Biochemist: Which surface of the target does this binder cover?

Structural biologist: The target is a bacterial HTH asnC-type domain-containing protein, and the binder lies across one of its helices, a neighbouring strand and the loop that follows. Every structure and binding outcome here is a computed prediction, with nothing measured in an assay.

Biochemist: The target sequence is: MSAIDEFDARILRQLEMSGRMSWAELSSEVHLSPTAVADRVRRMEREGIIRRYRADVDPAAYGRTTRAVIEVGLIAGAHAEEFEERLRTRAEIAFAAYVTGSSDYSLQCDCEGSDGLDALVRWLRADPAVARTETRFILRVVREGADKC

The starting minibinder, 92 residues long, is: NAIEHLGRELVKILKLAAREAVDKLDEEDFKRTYKAFKDEFAEMADKYAGKKEAERVKKEFNKNMKKVEKQFKKDFKKEEKRRARESGGNHN

Computed backbone of the complex, before any changes:
């Protein structure tokens, strides 16, 4: 059983394309009264179906033009929770996940040039929990999130 | 100019990649990275610079890339010998 109905889904698709749409604009697009749209959006916010609103900002605006994937292996017996909290302190780390395979974590990072990437890698390697890192520089992004048509 | 800046940044990143490849003793990792950077830079230079400028910046980039490769080969061989000496020494 779906947590959303057809009208909810249409509202969500519109907001994914333009998070600044007014109730009037949404109302027009999904064929509900502005009050009905507002009620549905507020419910989806309360229920966590809409988690938050964010600008989709090009990292280059902050000078973070160097993108990389960093695989991290921890020392046996390391305290993973403490390491994970330290990862959360770095704004350069756009995504971090505990993964299967030969590494323990996979990080997606946006850094201020090559010097910024080098500094982040050194910071990771200095962490007491970290046994190794492997860095892959991203040459091009082929697909990123839901692109507008 | 933006294409020259890109070239300098890629050379710096190749140096990082070289250090990691030596640490892993993985020469193929370095070779794949080297080829990818060379191909990507050439494509970008051809796309965003005039013909004459594109050839000039590619020549300079390749020159700098080769300096990194030369240093990598030295460092790689040094590390291979270091690890071999440690292993061989234990058998005597």
């Amino acid at each position: 059983m779906s947590a959303i109905d057809e009208f909810d889904a249409r509202i969500l698709r519109q907001l994914e394309m333009s998070g600044r749409m007014s109730w009037a604009e949404l109302s027009s697009e999904v064929h509900l009264s502005p009050t009905a749209v507002a009620d549905r959006v507020r419910r989806m916010e309360r229920e966590g179906i809409i988690r938050r609103y964010r600008a989709d900002v090009d990292p280059a605006a902050y000078g973070r033009t160097t993108r990389a994937v960093i695989e991290v292996g921890l020392i046996a017996g390391a305290h993973a929770e403490e390491f994970e909290e330290r990862l959360r302190t770095r704004a350069e780390i756009a995504f971090a996940a505990y993964v299967t395979g030969s590494s323990d974590y996979s990080l997606q990072c946006d850094c201020e040039g090559s010097d910024g990437l080098d500094a982040l890698v050194r910071w990771l390697r200095a962490d007491p929990a970290v046994a190794r890192t492997e860095t892959r520089f991203i040459l091009r992004v082929v697909r990123e999130g839901a692109d507008k048509c | 100019n933006a294409i020259e800046h890109l070239g300098r940044e890629l050379v710096k990143i190749l140096k990082l990649a070289a250090r990691e490849a030596v640490d892993k003793l993985d020469e193929e990792d370095f070779k794949r990275t080297y080829k990818a950077f060379k191909d990507e830079f050439a494509e970008m230079a051809d796309k965003y610079a005039g013909k004459k400028e594109a050839e000039r910046v590619k020549k300079e980039f390749n020159k700098n890339m080769k300096k990194v490769e030369k240093q990598f080969k030295k460092d790689f061989k040094k590390e291979e010998k270091r690890r071999a000496r440690e292993s061989g020494g234990n058998h005597n």

How do they meet?

Structural biologist: On the binder's first helix, E9, K12 and I13 gather around target S114, L16 rests on target L117, and E20 hydrogen-bonds to target T135. Binder R19, D23 and K24 form salt bridges with target D118, R125 and E134, respectively. From the second helix, F37 covers target F137 and L139.

Biochemist: Could the binder replacement E20->H boost affinity for the target?

Structural biologist: No, predicted binding falls sharply. Binder E20 hydrogen-bonds to both the backbone and side chain of target T135. Histidine probably cannot reproduce that carboxylate arrangement, though the variant has no reliable placement to inspect.

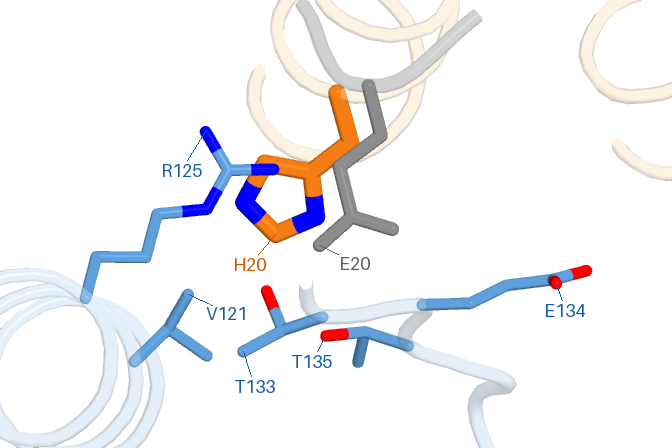
E20->H near target T133, E134 and T135, with the old side chain gray, the new one orange and target residues blue. These views use one predicted model apiece and draw its polar contacts as dashes; the text counts only contacts that most of the models share.

Biochemist: Would swapping the starting design for E9->W/L16->E improve our hit?

Structural biologist: No, it is a large predicted setback, with no trustworthy docking. The binder gives up the glutamate that hydrogen-bonds to target S114 and puts a charge where leucine meets the nonpolar target L117. Either could be responsible.

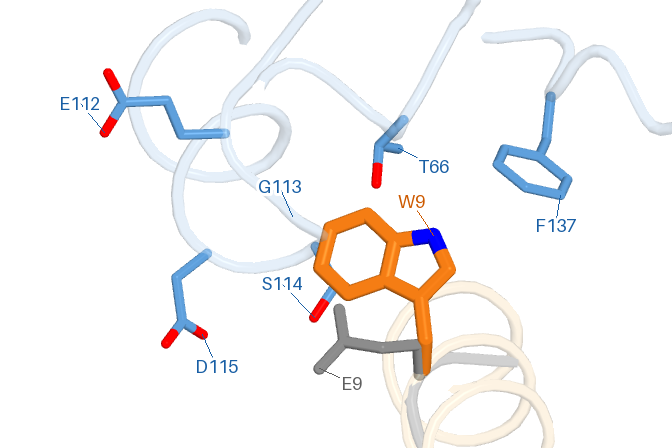
E9->W, with the variant laid onto the earlier design's pose, near target G113, S114 and D115.

Biochemist: Could I13->W/A36->L cost the binder some of its grip?

Structural biologist: Yes, the modelled grip loosens, and the binding position becomes uncertain. Binder I13 fits against target S114 and F137, where tryptophan may be too bulky. Binder A36, on the second helix, only grazes target L139, but its replacement could also contribute.

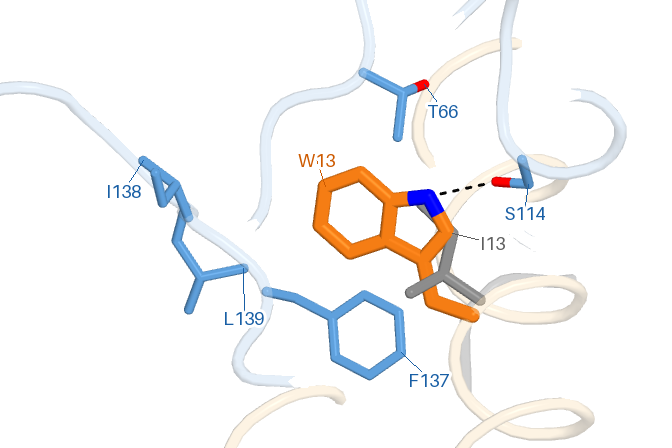
I13->W near target T66, S114 and F137.

Biochemist: Could E9->S alone boost binding?

Structural biologist: No, binding is expected to drop greatly, and the complex is no longer well defined. Serine can form hydrogen bonds, but it is probably too short to reach target S114 and its backbone as glutamate does.

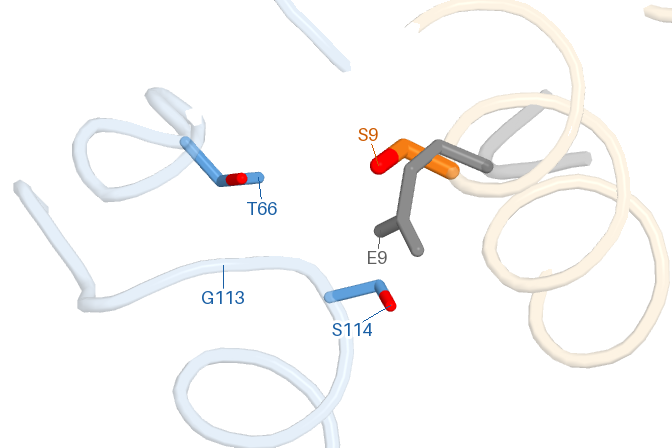
E9->S near target T66, G113 and S114.

Biochemist: Would moving to I13->M/L16->I improve on the start?

Structural biologist: Yes, it is a predicted improvement and becomes the best design so far. Binder M13 retains target S114 and F137, while I16 touches target D118, V121 and F137 as well as L117. Target F137 also gains binder A17 and loses L10, and binder R19 approaches target R122 and R125, despite their like charges. The broader packing of branched isoleucine may help, but the replacements are not tested apart.

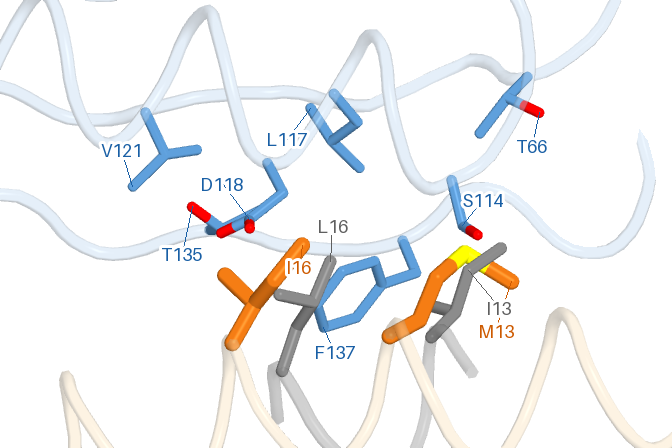
I13->M/L16->I among target S114, L117, V121 and F137.

Biochemist: Could adding K12->L/M13->L/E20->Y cost some grip?

Structural biologist: Yes, the predicted grip weakens. Leucine at binder position 12 forfeits a salt bridge to target D115, while L13 adds contact with target T66. Binder Y20 hydrogen-bonds to target D118 instead of the strand residues T133 and T135, and binder E9 loses its bonds to target S114. The lost polar interactions plausibly outweigh the gains.

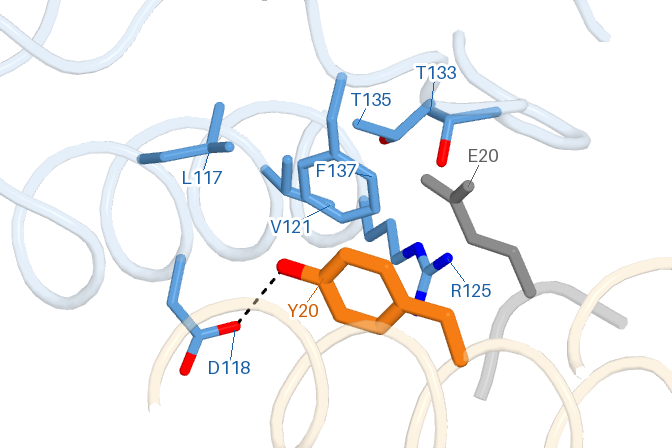
E20->Y near target D118, V121, R125 and T135.

Biochemist: Could K24->R strengthen binding in the best design so far?

Structural biologist: Yes, computed binding improves, and this replacement is carried forward. Late in the first helix, arginine preserves lysine's salt bridge with target E134 and adds a hydrogen bond to the backbone of target T133. The close approach to positively charged target R136 also disappears. Its broad guanidinium group seems to suit the strand, even though binder D29 loses a salt bridge to that R136 and now sits near target E134.

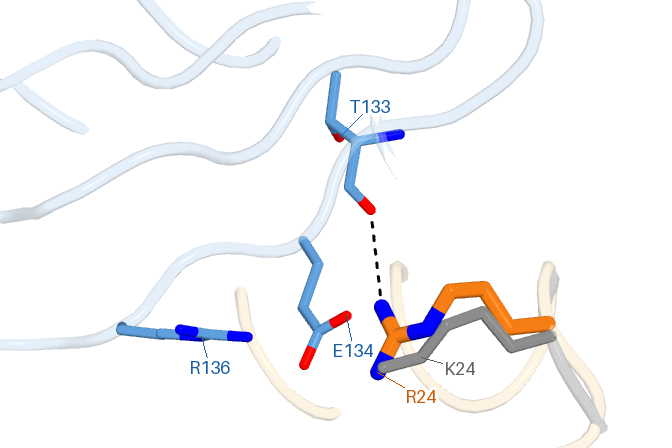
K24->R beside target T133, E134 and R136.

Biochemist: Would trading that design for its K12->W/A17->S/F37->W variant be an improvement?

Structural biologist: No, the prediction is a major setback. Binder K12 pairs with target D115, while A17 and F37 both lie against target F137. Removing the charge, adding a hydroxyl beside a nonpolar ring and enlarging F37 could each hurt. Without a dependable structure, the cause stays open.

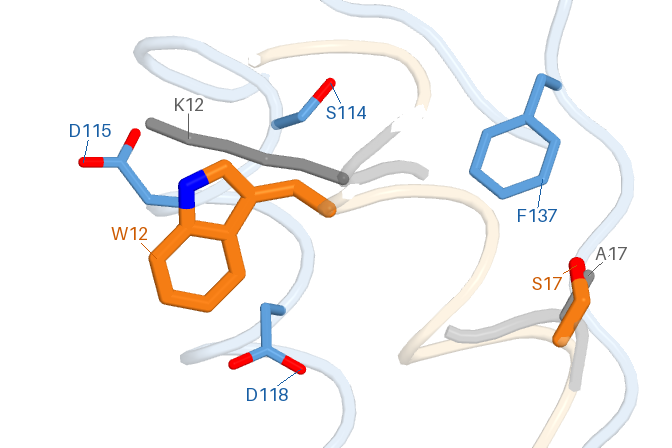
K12->W/A17->S near target S114, D115 and F137.

Biochemist: Could E9->Q/R24->Q loosen the binder's hold?

Structural biologist: Yes, the modelled hold loosens. Binder Q9 keeps the hydrogen bonds to target S114. Binder Q24, however, only leans on target R132, losing the E134 salt bridge and T133 backbone bond. That points toward position 24, although this round does not isolate it.

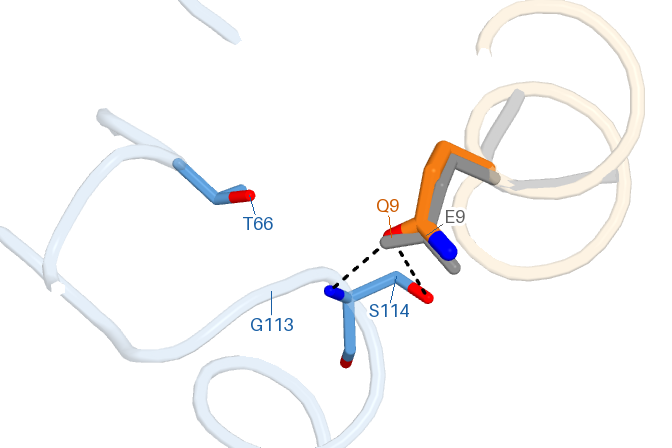
E9->Q near target T66, G113 and S114.

Biochemist: Could D29->R/T33->I/E40->R, all on the second helix, boost affinity?

Structural biologist: No, predicted affinity declines. Binder R29 turns a like-charge approach to target E134 into a salt bridge, and I33 touches target F137 as threonine does. Binder R40 bonds to the backbone of target L139 but sits near target R140, and binder R24 loses its backbone hydrogen bond. Those costs may exceed the benefits.

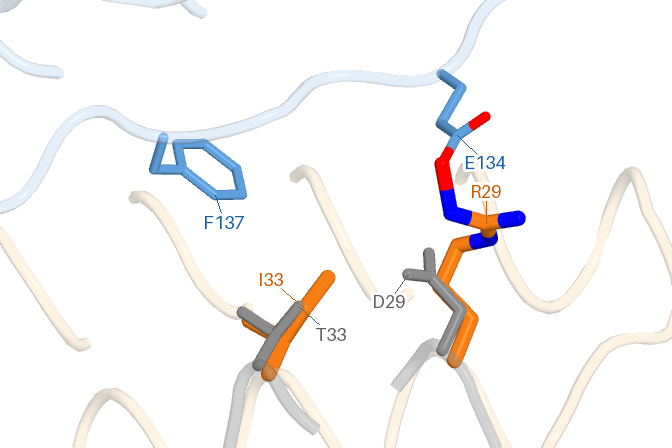
D29->R/T33->I beside target E134 and F137.

Biochemist: Would swapping the best design so far for I16->W/T33->L help?

Structural biologist: No, it is a severe computed setback, leaving the binder's placement unresolved. Binder I16 nestles among target L117, D118, V121 and F137, probably with too little room for tryptophan. The change at binder position 33, also facing target F137, may share the blame.

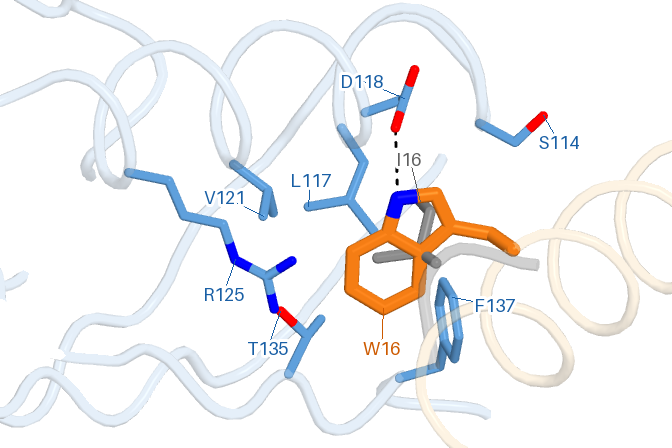
I16->W among target L117, D118, V121 and F137.

Biochemist: Could F37->L/E40->Y cost some grip?

Structural biologist: No, the predicted grip stays about as before, and the variant is not kept. Binder L37 holds target L139 but no longer reaches F137, and binder M13 slips off target S114. Binder Y40 lies against target L139 and hydrogen-bonds to its backbone, which may compensate.

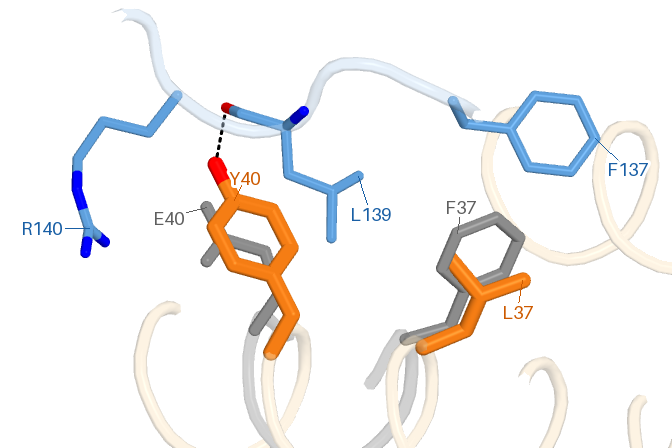
F37->L/E40->Y beside target F137, L139 and R140.

Biochemist: Could A36->K/F37->M boost binding?

Structural biologist: No, binding is expected to weaken. Binder K36 hardly reaches target L139, just like alanine, while M37 keeps target F137 but loses L139. Binder M13 gains contact with target T66, and binder E40 a salt bridge to target R140, yet these apparently fall short. Phenylalanine may be useful because it spans both nonpolar residues.

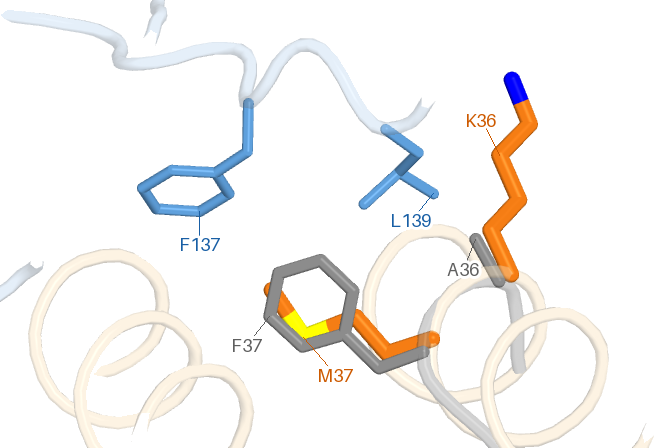
A36->K/F37->M beside target F137 and L139.

Biochemist: Would switching to M13->L/D29->S/E40->Y improve our hit?

Structural biologist: Yes, it is a predicted improvement, and all three replacements are kept. Binder L13 adds target T66 to its contacts with S114 and F137. Binder S29 removes a negative charge beside target E134, although binder D26 now comes near it, and Y40 maintains contact with target L139. Better packing and altered charge are plausible reasons, but L13 and Y40 also appear in rounds without a gain, so no single replacement earns the credit.

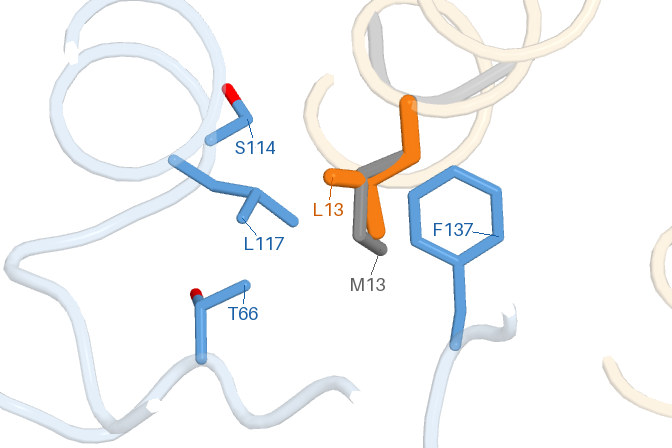
M13->L among target T66, S114, L117 and F137.

Biochemist: Could R24->Y/S29->R/F37->N cost that design some of its grip?

Structural biologist: Yes, the modelled grip loosens greatly. Binder Y24 keeps the backbone bond to target T133 but loses the salt bridge to E134, which binder R29 touches without forming its own. Small, polar N37 scarcely meets target F137 and L139, and binder L13 leaves target T66. Losing both charge pairing and nonpolar cover probably outweighs a new salt bridge between binder E43 and target R140.

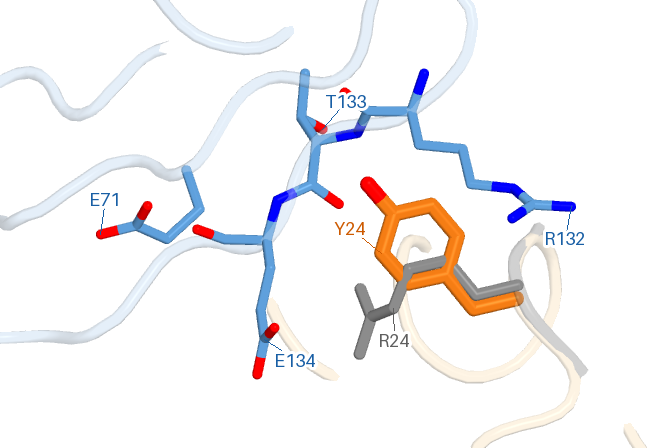
R24->Y near target R132, T133 and E134.

Biochemist: Which design comes out best overall?

Structural biologist: The one carrying I13->L/L16->I/K24->R/D29->S/E40->Y relative to the start, with far better predicted binding. Its sequence is: NAIEHLGRELVKLLKIAAREAVDRLDEESFKRTYKAFKDYFAEMADKYAGKKEAERVKKEFNKNMKKVEKQFKKDFKKEEKRRARESGGNHN

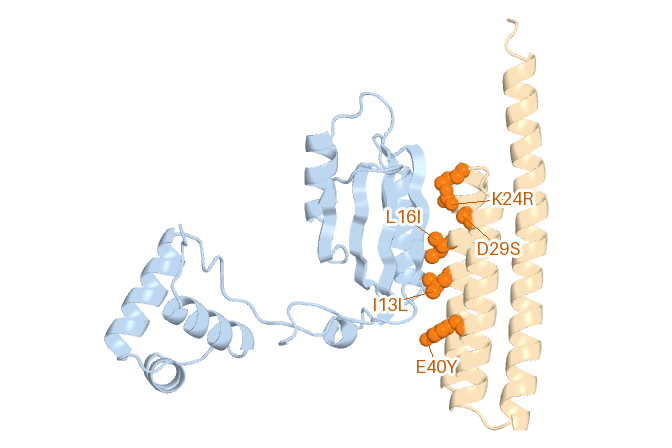
The whole final complex, with the target pale blue, the binder pale orange and side chains that differ from the start as orange spheres.

Biochemist: So what does this target want from a binder?

Structural biologist: The predictions favor a closely fitted nonpolar centre around target F137. That means medium-sized aliphatic side chains at binder positions 13 and 16, with A17 alongside, and phenylalanine at 37 spanning target F137 and L139. Tyrosine at 40 and a small neutral residue at 29 fit too, though their individual value is uncertain.

Around that centre, they favor polar anchors along the first helix: a long hydrogen-bonding side chain at 9 for target S114, glutamate at 20 for target T133 and T135, and arginine at 24 for target E134 and the T133 backbone. Binder K12, R19 and D23 complement target D115, D118 and R125.

They argue most directly against serine at binder position 9 and histidine at 20. From combined replacements, they also suggest avoiding tryptophan in the interface, a charge at 16, a small polar residue at 37 and loss of the positive charge at 24.